Student: The target is an HD domain-containing protein from the Parcubacteria group, possibly just one domain of it: MLESGIKAETLLIILHDIEEEIRADGISQQKKALLFHQLGSVHSLMGDKDQQKFAWRQAEKLDPDNDFIRNSVKSLK

The starting design is a 77-residue minibinder: SPAKEELRELKSALKKFKEAGELSEEQQERVEELEEEVEELMESEDVTEEEVEELKRKVIRLFIEIGGYAFVFAFLN

This is the structural model for those sequences.
């Protein structure tokens, strides 16, 4: 049982879907930033705090003016 | 049935998410679409575990997209 109570299998499926979307041709930097933010959220649910930080900082690099992403990064300890 | 019980839990989670009052108009519409899918499956006599799992993943993905971590715990059983 993960910290969130969600099955690990479910989160892995979502994780792989997000990773595939990130690799899609023609994806805008803004959409890619949102996908990295989602990736970090999945890692947080899995208890992978270092991977969450890395993914959210990648999201911030890709779209530095996105308030949603910026506010999430501010919540990192 | 286990499937129907899980659908009731999904319905409850979506309702709580809407009641938090933090959704954009677009996000509200997405939640309402998922609520409709839940109702359709609850009315079905032939709901499969695969259909419920797919709907559950859609709900979890939505919560991840909009940063609704607090409501993910509604799936704890």
């Amino acid at each position: 049982m993960l910290e969130s109570g969600i099955k690990a299998e479910t989160l892995l499926i979502i994780l792989h879907d997000i990773e595939e979307e990130i690799r899609a041709d023609g994806i805008s930097q803004q959409k890619k930033a949102l996908l990295f933010h989602q990736l970090g959220s999945v890692h947080s649910l899995m208890g992978d705090k270092d991977q969450q930080k890395f993914a959210w900082r990648q999201a911030e690099k890709l779209d530095p003016d996105n308030d949603f992403i910026r506010n999430s990064v501010k919540s990192l300890k | 049935s286990p499937a129907k019980e899980e659908l009731r839990e999904l319905k409850s989670a979506l309702k709580k998410f809407k009641e938090a009052g933090e959704l954009s108009e677009e996000q509200q519409e997405r939640v309402e679409e998922l609520e409709e899918e839940v109702e359709e499956l609850m009315e079905s006599e032939d709901v499969t575990e695969e259909e419920v799992e797919e709907l559950k993943r859609k709900v979890i993905r939505l919560f991840i997209e909009i940063g609704g971590y607090a409501f993910v715990f509604a799936f704890l059983n």

Where do they meet?

Tutor: Binder helices 3 and 4 cover a mostly helical site, where the target's nonpolar I6, I13, I14, I18, V42 and L45 lie among polar residues such as T10, E21, Q38 and S41. Every structure and binding effect we discuss is computed, not measured. Each mutant is compared with the template, the best design so far.

Student: Binder K56, in helix 3, has no lasting target contact. Would K56I be a gain or a loss for binding?

Tutor: Neither, by prediction, so the template stays. Isoleucine makes no lasting contact either, so its nonpolar surface probably has nothing to bury against.

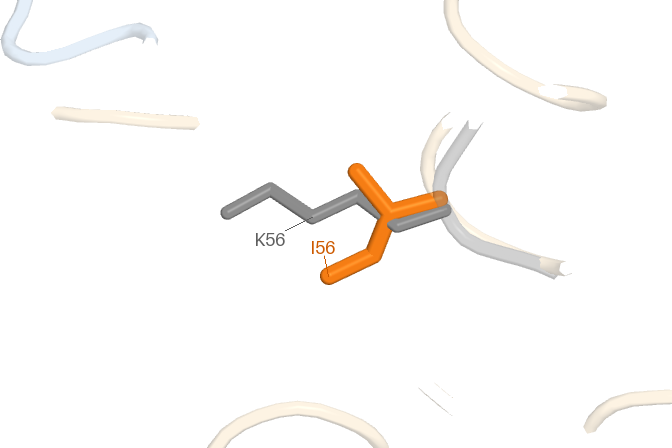
K56I, with the old side chain gray and the new one orange; target residues, otherwise blue, are too distant to appear. Only one of the repeated predictions is pictured each time, with dashes for its possible hydrogen bonds; the text follows the consensus of the predictions, so the two can differ.

Student: Binder I60, in helix 3, rests against target I6 and I14. Could I60P boost binding?

Tutor: No, predicted binding falls. Proline keeps only I14, while binder R57 loses target T10 and binder F73 loses target S4. Proline has less reach and no backbone amide hydrogen, so it may disturb both packing and helix.

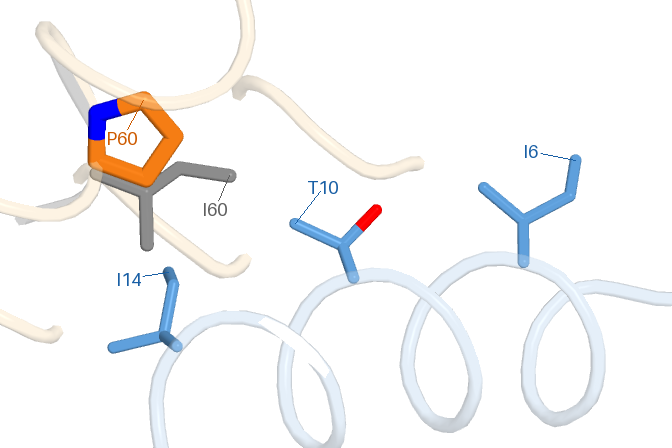
I60P beside target I6, T10 and I14.

Student: Binder R57, on the same helix, lies against target T10 and I13. My colleague thinks R57E binds more poorly. Is that true?

Tutor: Yes, the prediction agrees. Glutamate holds I13 but loses T10, suggesting that arginine's longer side chain covers this patch better.

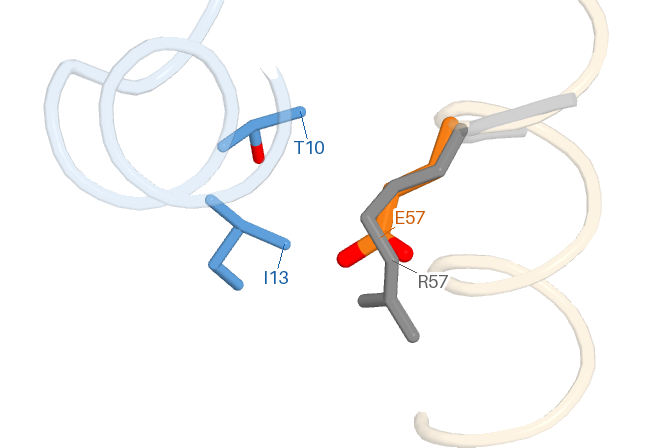
R57E with target T10 and I13.

Student: Binder R61, in helix 3, touches target I18, forms a salt bridge with E21 and hydrogen-bonds to Q38. Comment on whether I60M+R61K, which also replaces the partner of target I6 and I14, favours binding.

Tutor: It strongly disfavours predicted binding. No reliable bound arrangement emerges, so there are no contacts to read. Lysine keeps the charge but may be unable to bridge E21 and Q38 as arginine does, though methionine could share the blame.

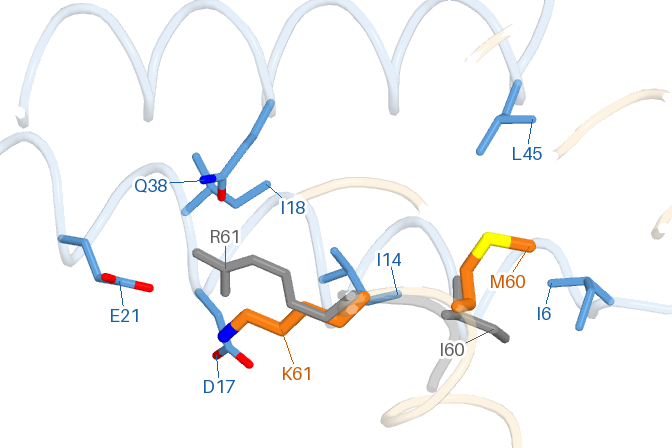
I60M+R61K among target I6, I14, I18, E21 and Q38.

Student: Binder I66, late in helix 3, grazes target F68. Is I66P a gain or a loss?

Tutor: Neither in the model, and it is not kept. Proline settles against F68, binder E53 hydrogen-bonds to target T10, and binder R57 and R61 reach target I14. Contacts with target L45, Q38 and S4 are lost, perhaps cancelling those gains.

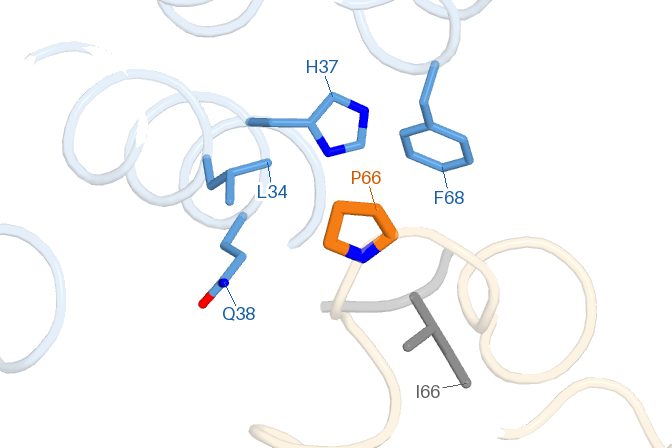
I66P near target L34, H37, Q38 and F68.

Student: Could I66T, at that same light contact with target F68, strengthen binding?

Tutor: No, binding is expected to stay level. Threonine also just brushes F68, so this position seems to tolerate varied chemistry.

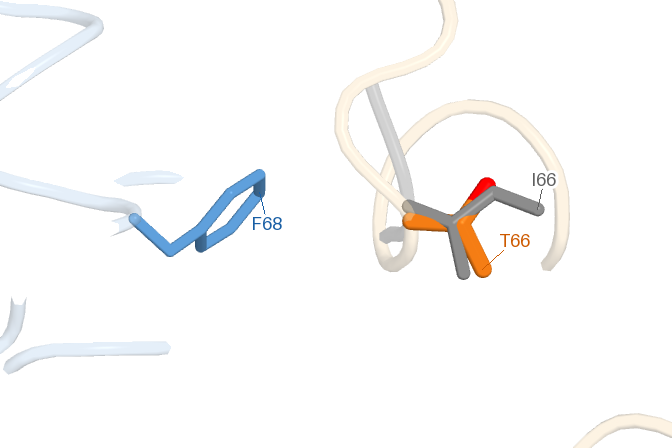
I66T with target F68.

Student: In binder helix 4, Y69 lies on target S41, S44 and L45, while F75 has no persistent contact. Is my colleague right that Y69P+F75I weakens binding?

Tutor: No, it is predicted to bind more strongly, and becomes the template. P69 keeps all three contacts and adds target W56, binder R57 gains target I14, and I75 stays out of contact. Proline's compact ring may suit this surface and the start of a helix, but neither substitution is tested alone.

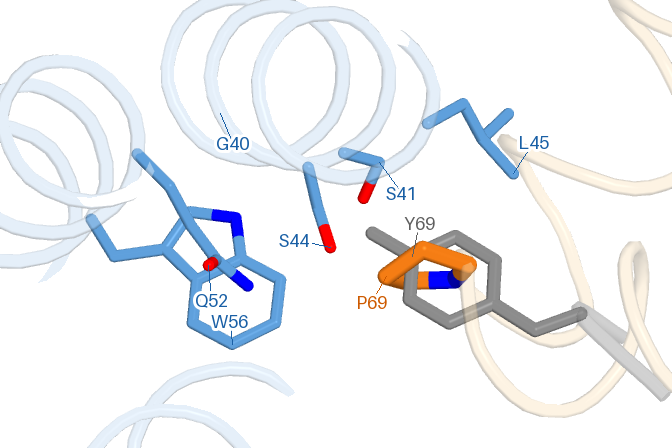
Y69P facing target S41, S44, L45 and W56.

Student: Binder R61 engages target I18, E21 and Q38, and binder E65, one turn along, also leans on Q38. Does R61T+E65Q favour or disfavour binding?

Tutor: It heavily disfavours computed binding. Q65 still meets Q38, but T61 only skims target I14. The likeliest cause is that threonine is too short to replace arginine's packing and polar bonds.

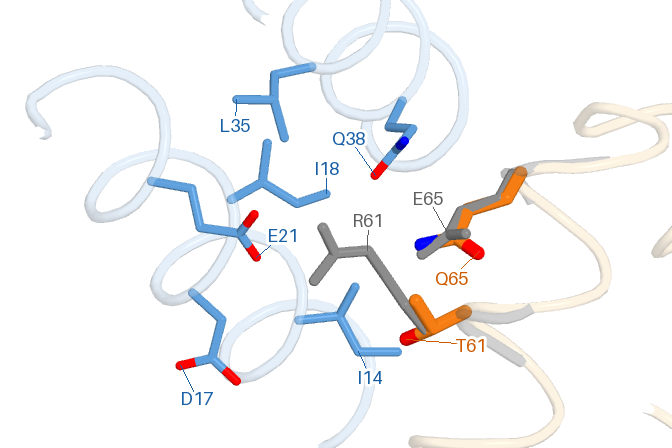
R61T+E65Q with target I14, I18, E21 and Q38.

Student: R61H+F73D changes that arginine along with binder F73, which sits in helix 4 against target E3 and S4. Gain or loss?

Tutor: A large predicted loss. H61 meets target I14 in place of arginine's partners, and D73 has no stable contact. The binder shifts, picking up contacts with target L2, G5 and I14 while its P69 leaves target S41, S44 and L45. Histidine probably cannot reach E21, and target E3 may repel aspartate.

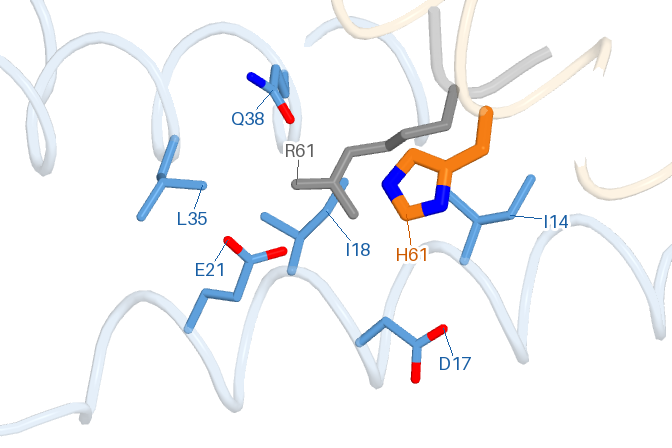
R61H with target I14, I18, E21 and Q38.

Student: Binder P69 covers target S41, S44, L45 and W56, and its helix 4 neighbour V72 touches L45. Could P69E+V72D boost binding?

Tutor: No, modelled binding stays about level, and the template stands. E69 loses those contacts, D72 only grazes L45, and binder R57 and F73 lose contacts too. But the binder shifts, bringing its I64 onto target V42 and its F71 onto L45, which may compensate.

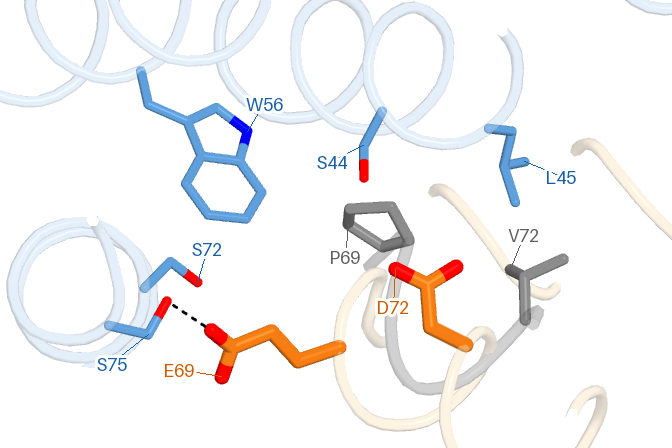
P69E+V72D near target S44, L45 and W56, with the old binder laid onto the new pose.

Student: Binder E65 leans on target Q38, and I66 brushes target F68. My colleague expects E65A+I66V to bind more poorly. Your opinion?

Tutor: Predicted binding improves, and this is the new template. A65 lightly touches Q38 and F68, and V66 still brushes F68. These contacts do not explain the gain; alanine's preference for helices is one possibility.

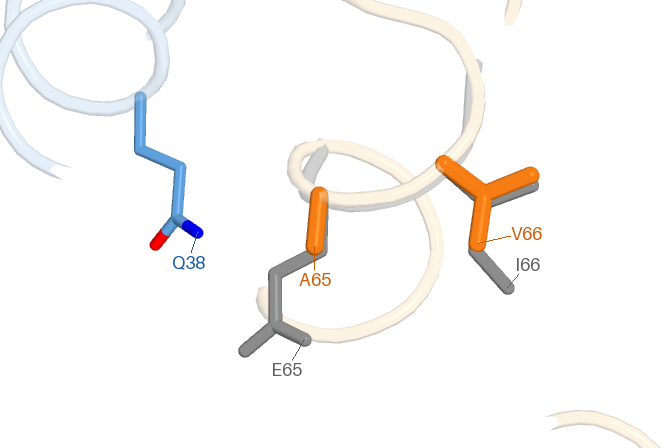
E65A+I66V beside target Q38.

Student: Binder I64, in helix 3, sits against target Q38 and L45, and P69 covers the patch from target S41 to W56. Comment on I64R+P69M.

Tutor: It greatly disfavours binding in the model, leaving no trustworthy placement of the binder. A long, charged arginine among nonpolar side chains is a plausible cause, although methionine's part cannot be separated.

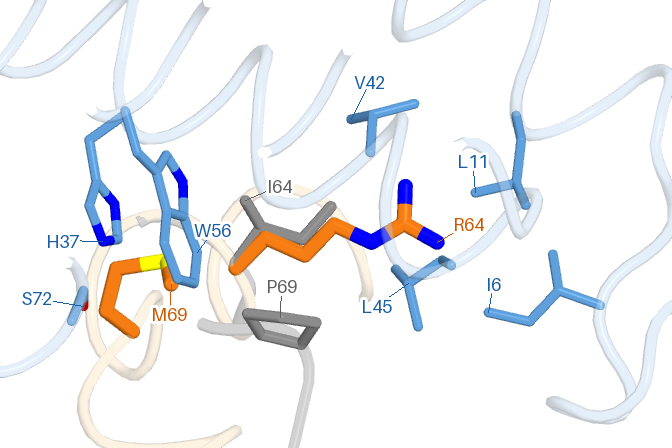
I64R+P69M laid onto the earlier design's pose, near target I6, L11, V42, L45 and W56.

Student: P69F+L76Y replaces that same proline and binder L76, which meets target I6 from helix 4. Would it be a gain or a loss?

Tutor: A computed loss. F69 keeps target S41 and S44 but loses L45 and W56, while Y76 touches target G5 and I6. Despite some new contacts nearby, binder I60 loses target I6 and binder I64 loses target L45. The bulkier rings may displace useful nonpolar packing.

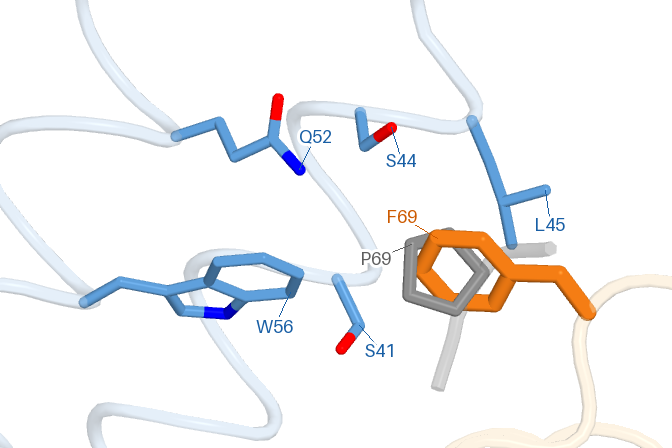
P69F with target S41, S44, L45 and W56.

Student: Binder I60 touches target I6 and I14, and binder I64 touches target Q38 and L45. Could I60E+I64F improve binding?

Tutor: No, predicted binding drops sharply. F64 reaches target L11, I14, S41, V42 and L45, but E60 keeps only I6, and binder E53 loses its hydrogen bond to target T10. A charge on a nonpolar patch may be costly, or the ring may crowd the interface.

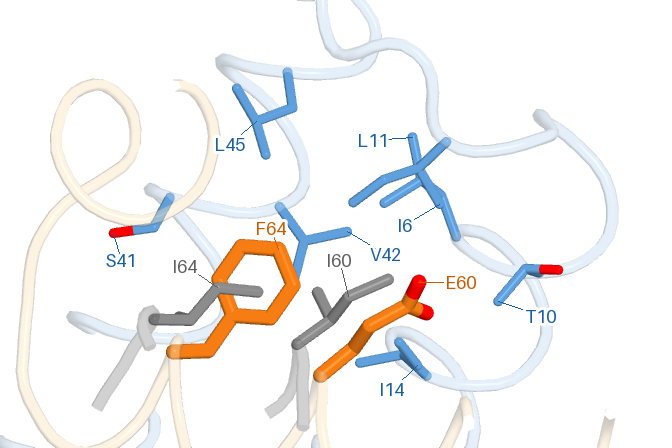
I60E+I64F among target I6, L11, I14, V42 and L45.

Student: Is my colleague right that I64L alone, at that contact with target Q38 and L45, binds more poorly?

Tutor: No, it is predicted to bind more strongly and becomes the template. Leucine lies against target Q38, S41 and V42, and binder R61 gains target I14. Leucine matches isoleucine in size but branches farther from the backbone, so shape probably accounts for the gain.

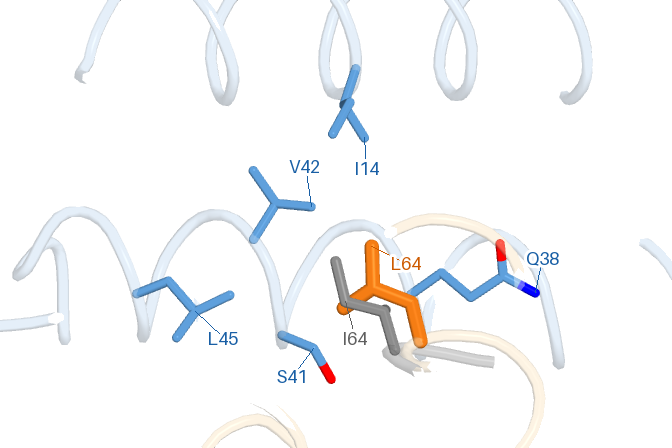
I64L with target I14, Q38, S41, V42 and L45.

Student: Binder A65 skims target Q38 and F68, and L76 rests on target I6. Does A65V+L76M favour or disfavour binding?

Tutor: Neither, by prediction, so it is not adopted. Both new residues keep the same partners, though binder L64 loses target S41. Modest nonpolar changes seem tolerable here.

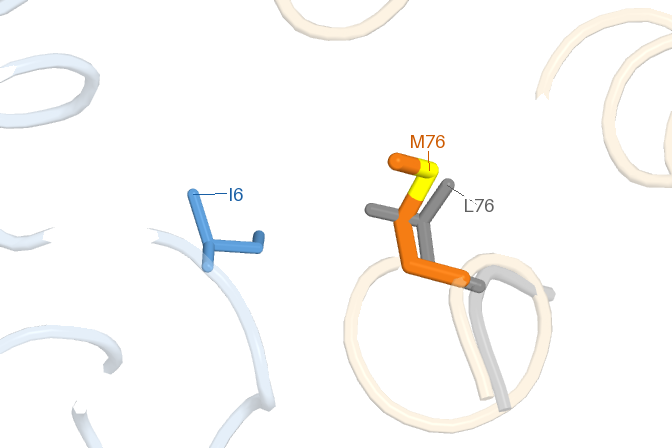
L76M beside target I6.

Student: Binder G68, in the loop between helices 3 and 4, lightly touches target H37, S41 and F68. Is A65Q+G68P, which also changes the alanine by target Q38, a gain or a loss?

Tutor: A predicted loss. Q65 keeps alanine's light contacts, P68 brushes only F68, and binder L64 loses target V42. The turn may need backbone angles that glycine allows and proline forbids, though glutamine could contribute.

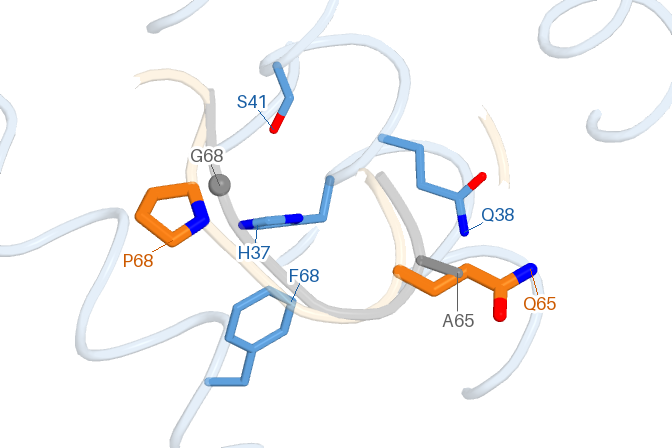
A65Q+G68P near target H37, Q38, S41 and F68.

Student: Binder E5 and E6, in helix 1, have no lasting target contact. Could E5R+E6Y boost binding?

Tutor: No, it reduces modelled binding. Neither new residue engages the target, so contacts offer no explanation. Altered charge or helix stability might be responsible.

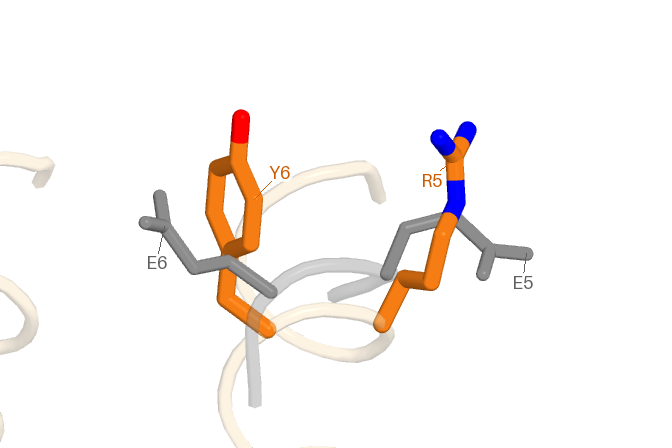
E5R+E6Y, with no target residue near enough to draw.

Student: Binder A20, in helix 1, also lacks a stable contact, while V72 touches target L45. My colleague suspects A20E+V72I binds more poorly. Does it?

Tutor: No, computed binding is comparable, and the template stays. E20 remains out of contact and I72 keeps L45, so the extra carbon apparently adds little.

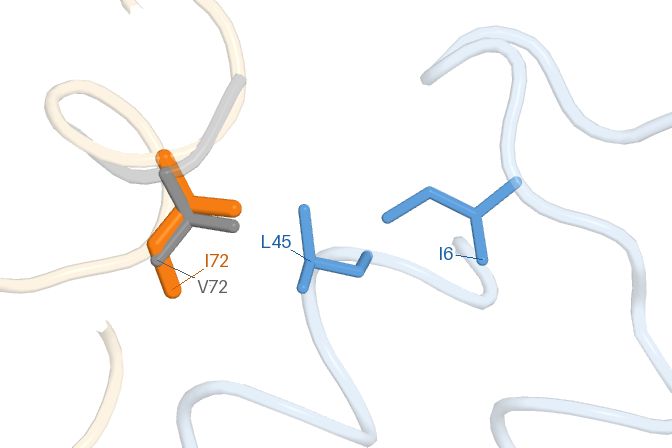
V72I with target I6 and L45.

Student: Which design is best overall?

Tutor: The one carrying I64L+E65A+I66V+Y69P+F75I, predicted to bind far better than the start, with a confidently modelled interface: SPAKEELRELKSALKKFKEAGELSEEQQERVEELEEEVEELMESEDVTEEEVEELKRKVIRLFLAVGGPAFVFAILN

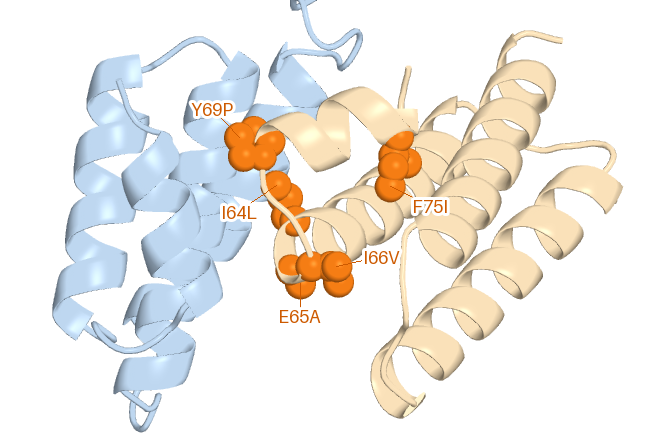
The whole final complex, with the target pale blue, the binder pale orange and side chains that differ from the start as orange spheres.

Student: What does this target want from a binder?

Tutor: The predictions favour medium-sized nonpolar side chains at the centre of helix 3: I60 against target I6 and I14, and L64 against target Q38, S41 and V42. Around them they favour long arginines, R57 over target I13 and I14, and R61 linking target E21 and Q38. Binder E53 adds a salt bridge to target K7 and a hydrogen bond to T10.

In helix 4, the favoured design places compact P69 against target L45 and W56, V72 on target L45, and F73 and L76 along the target's loop from E3 to I6. Binder positions 65 and 66 appear more permissive.

The predictions argue against proline at binder position 60 and glutamate at 57. With less certainty, because the substitutions come in pairs, they also discourage replacing R61 or G68, putting charge at 60 or 64, and adding aromatic bulk at 69 and 76.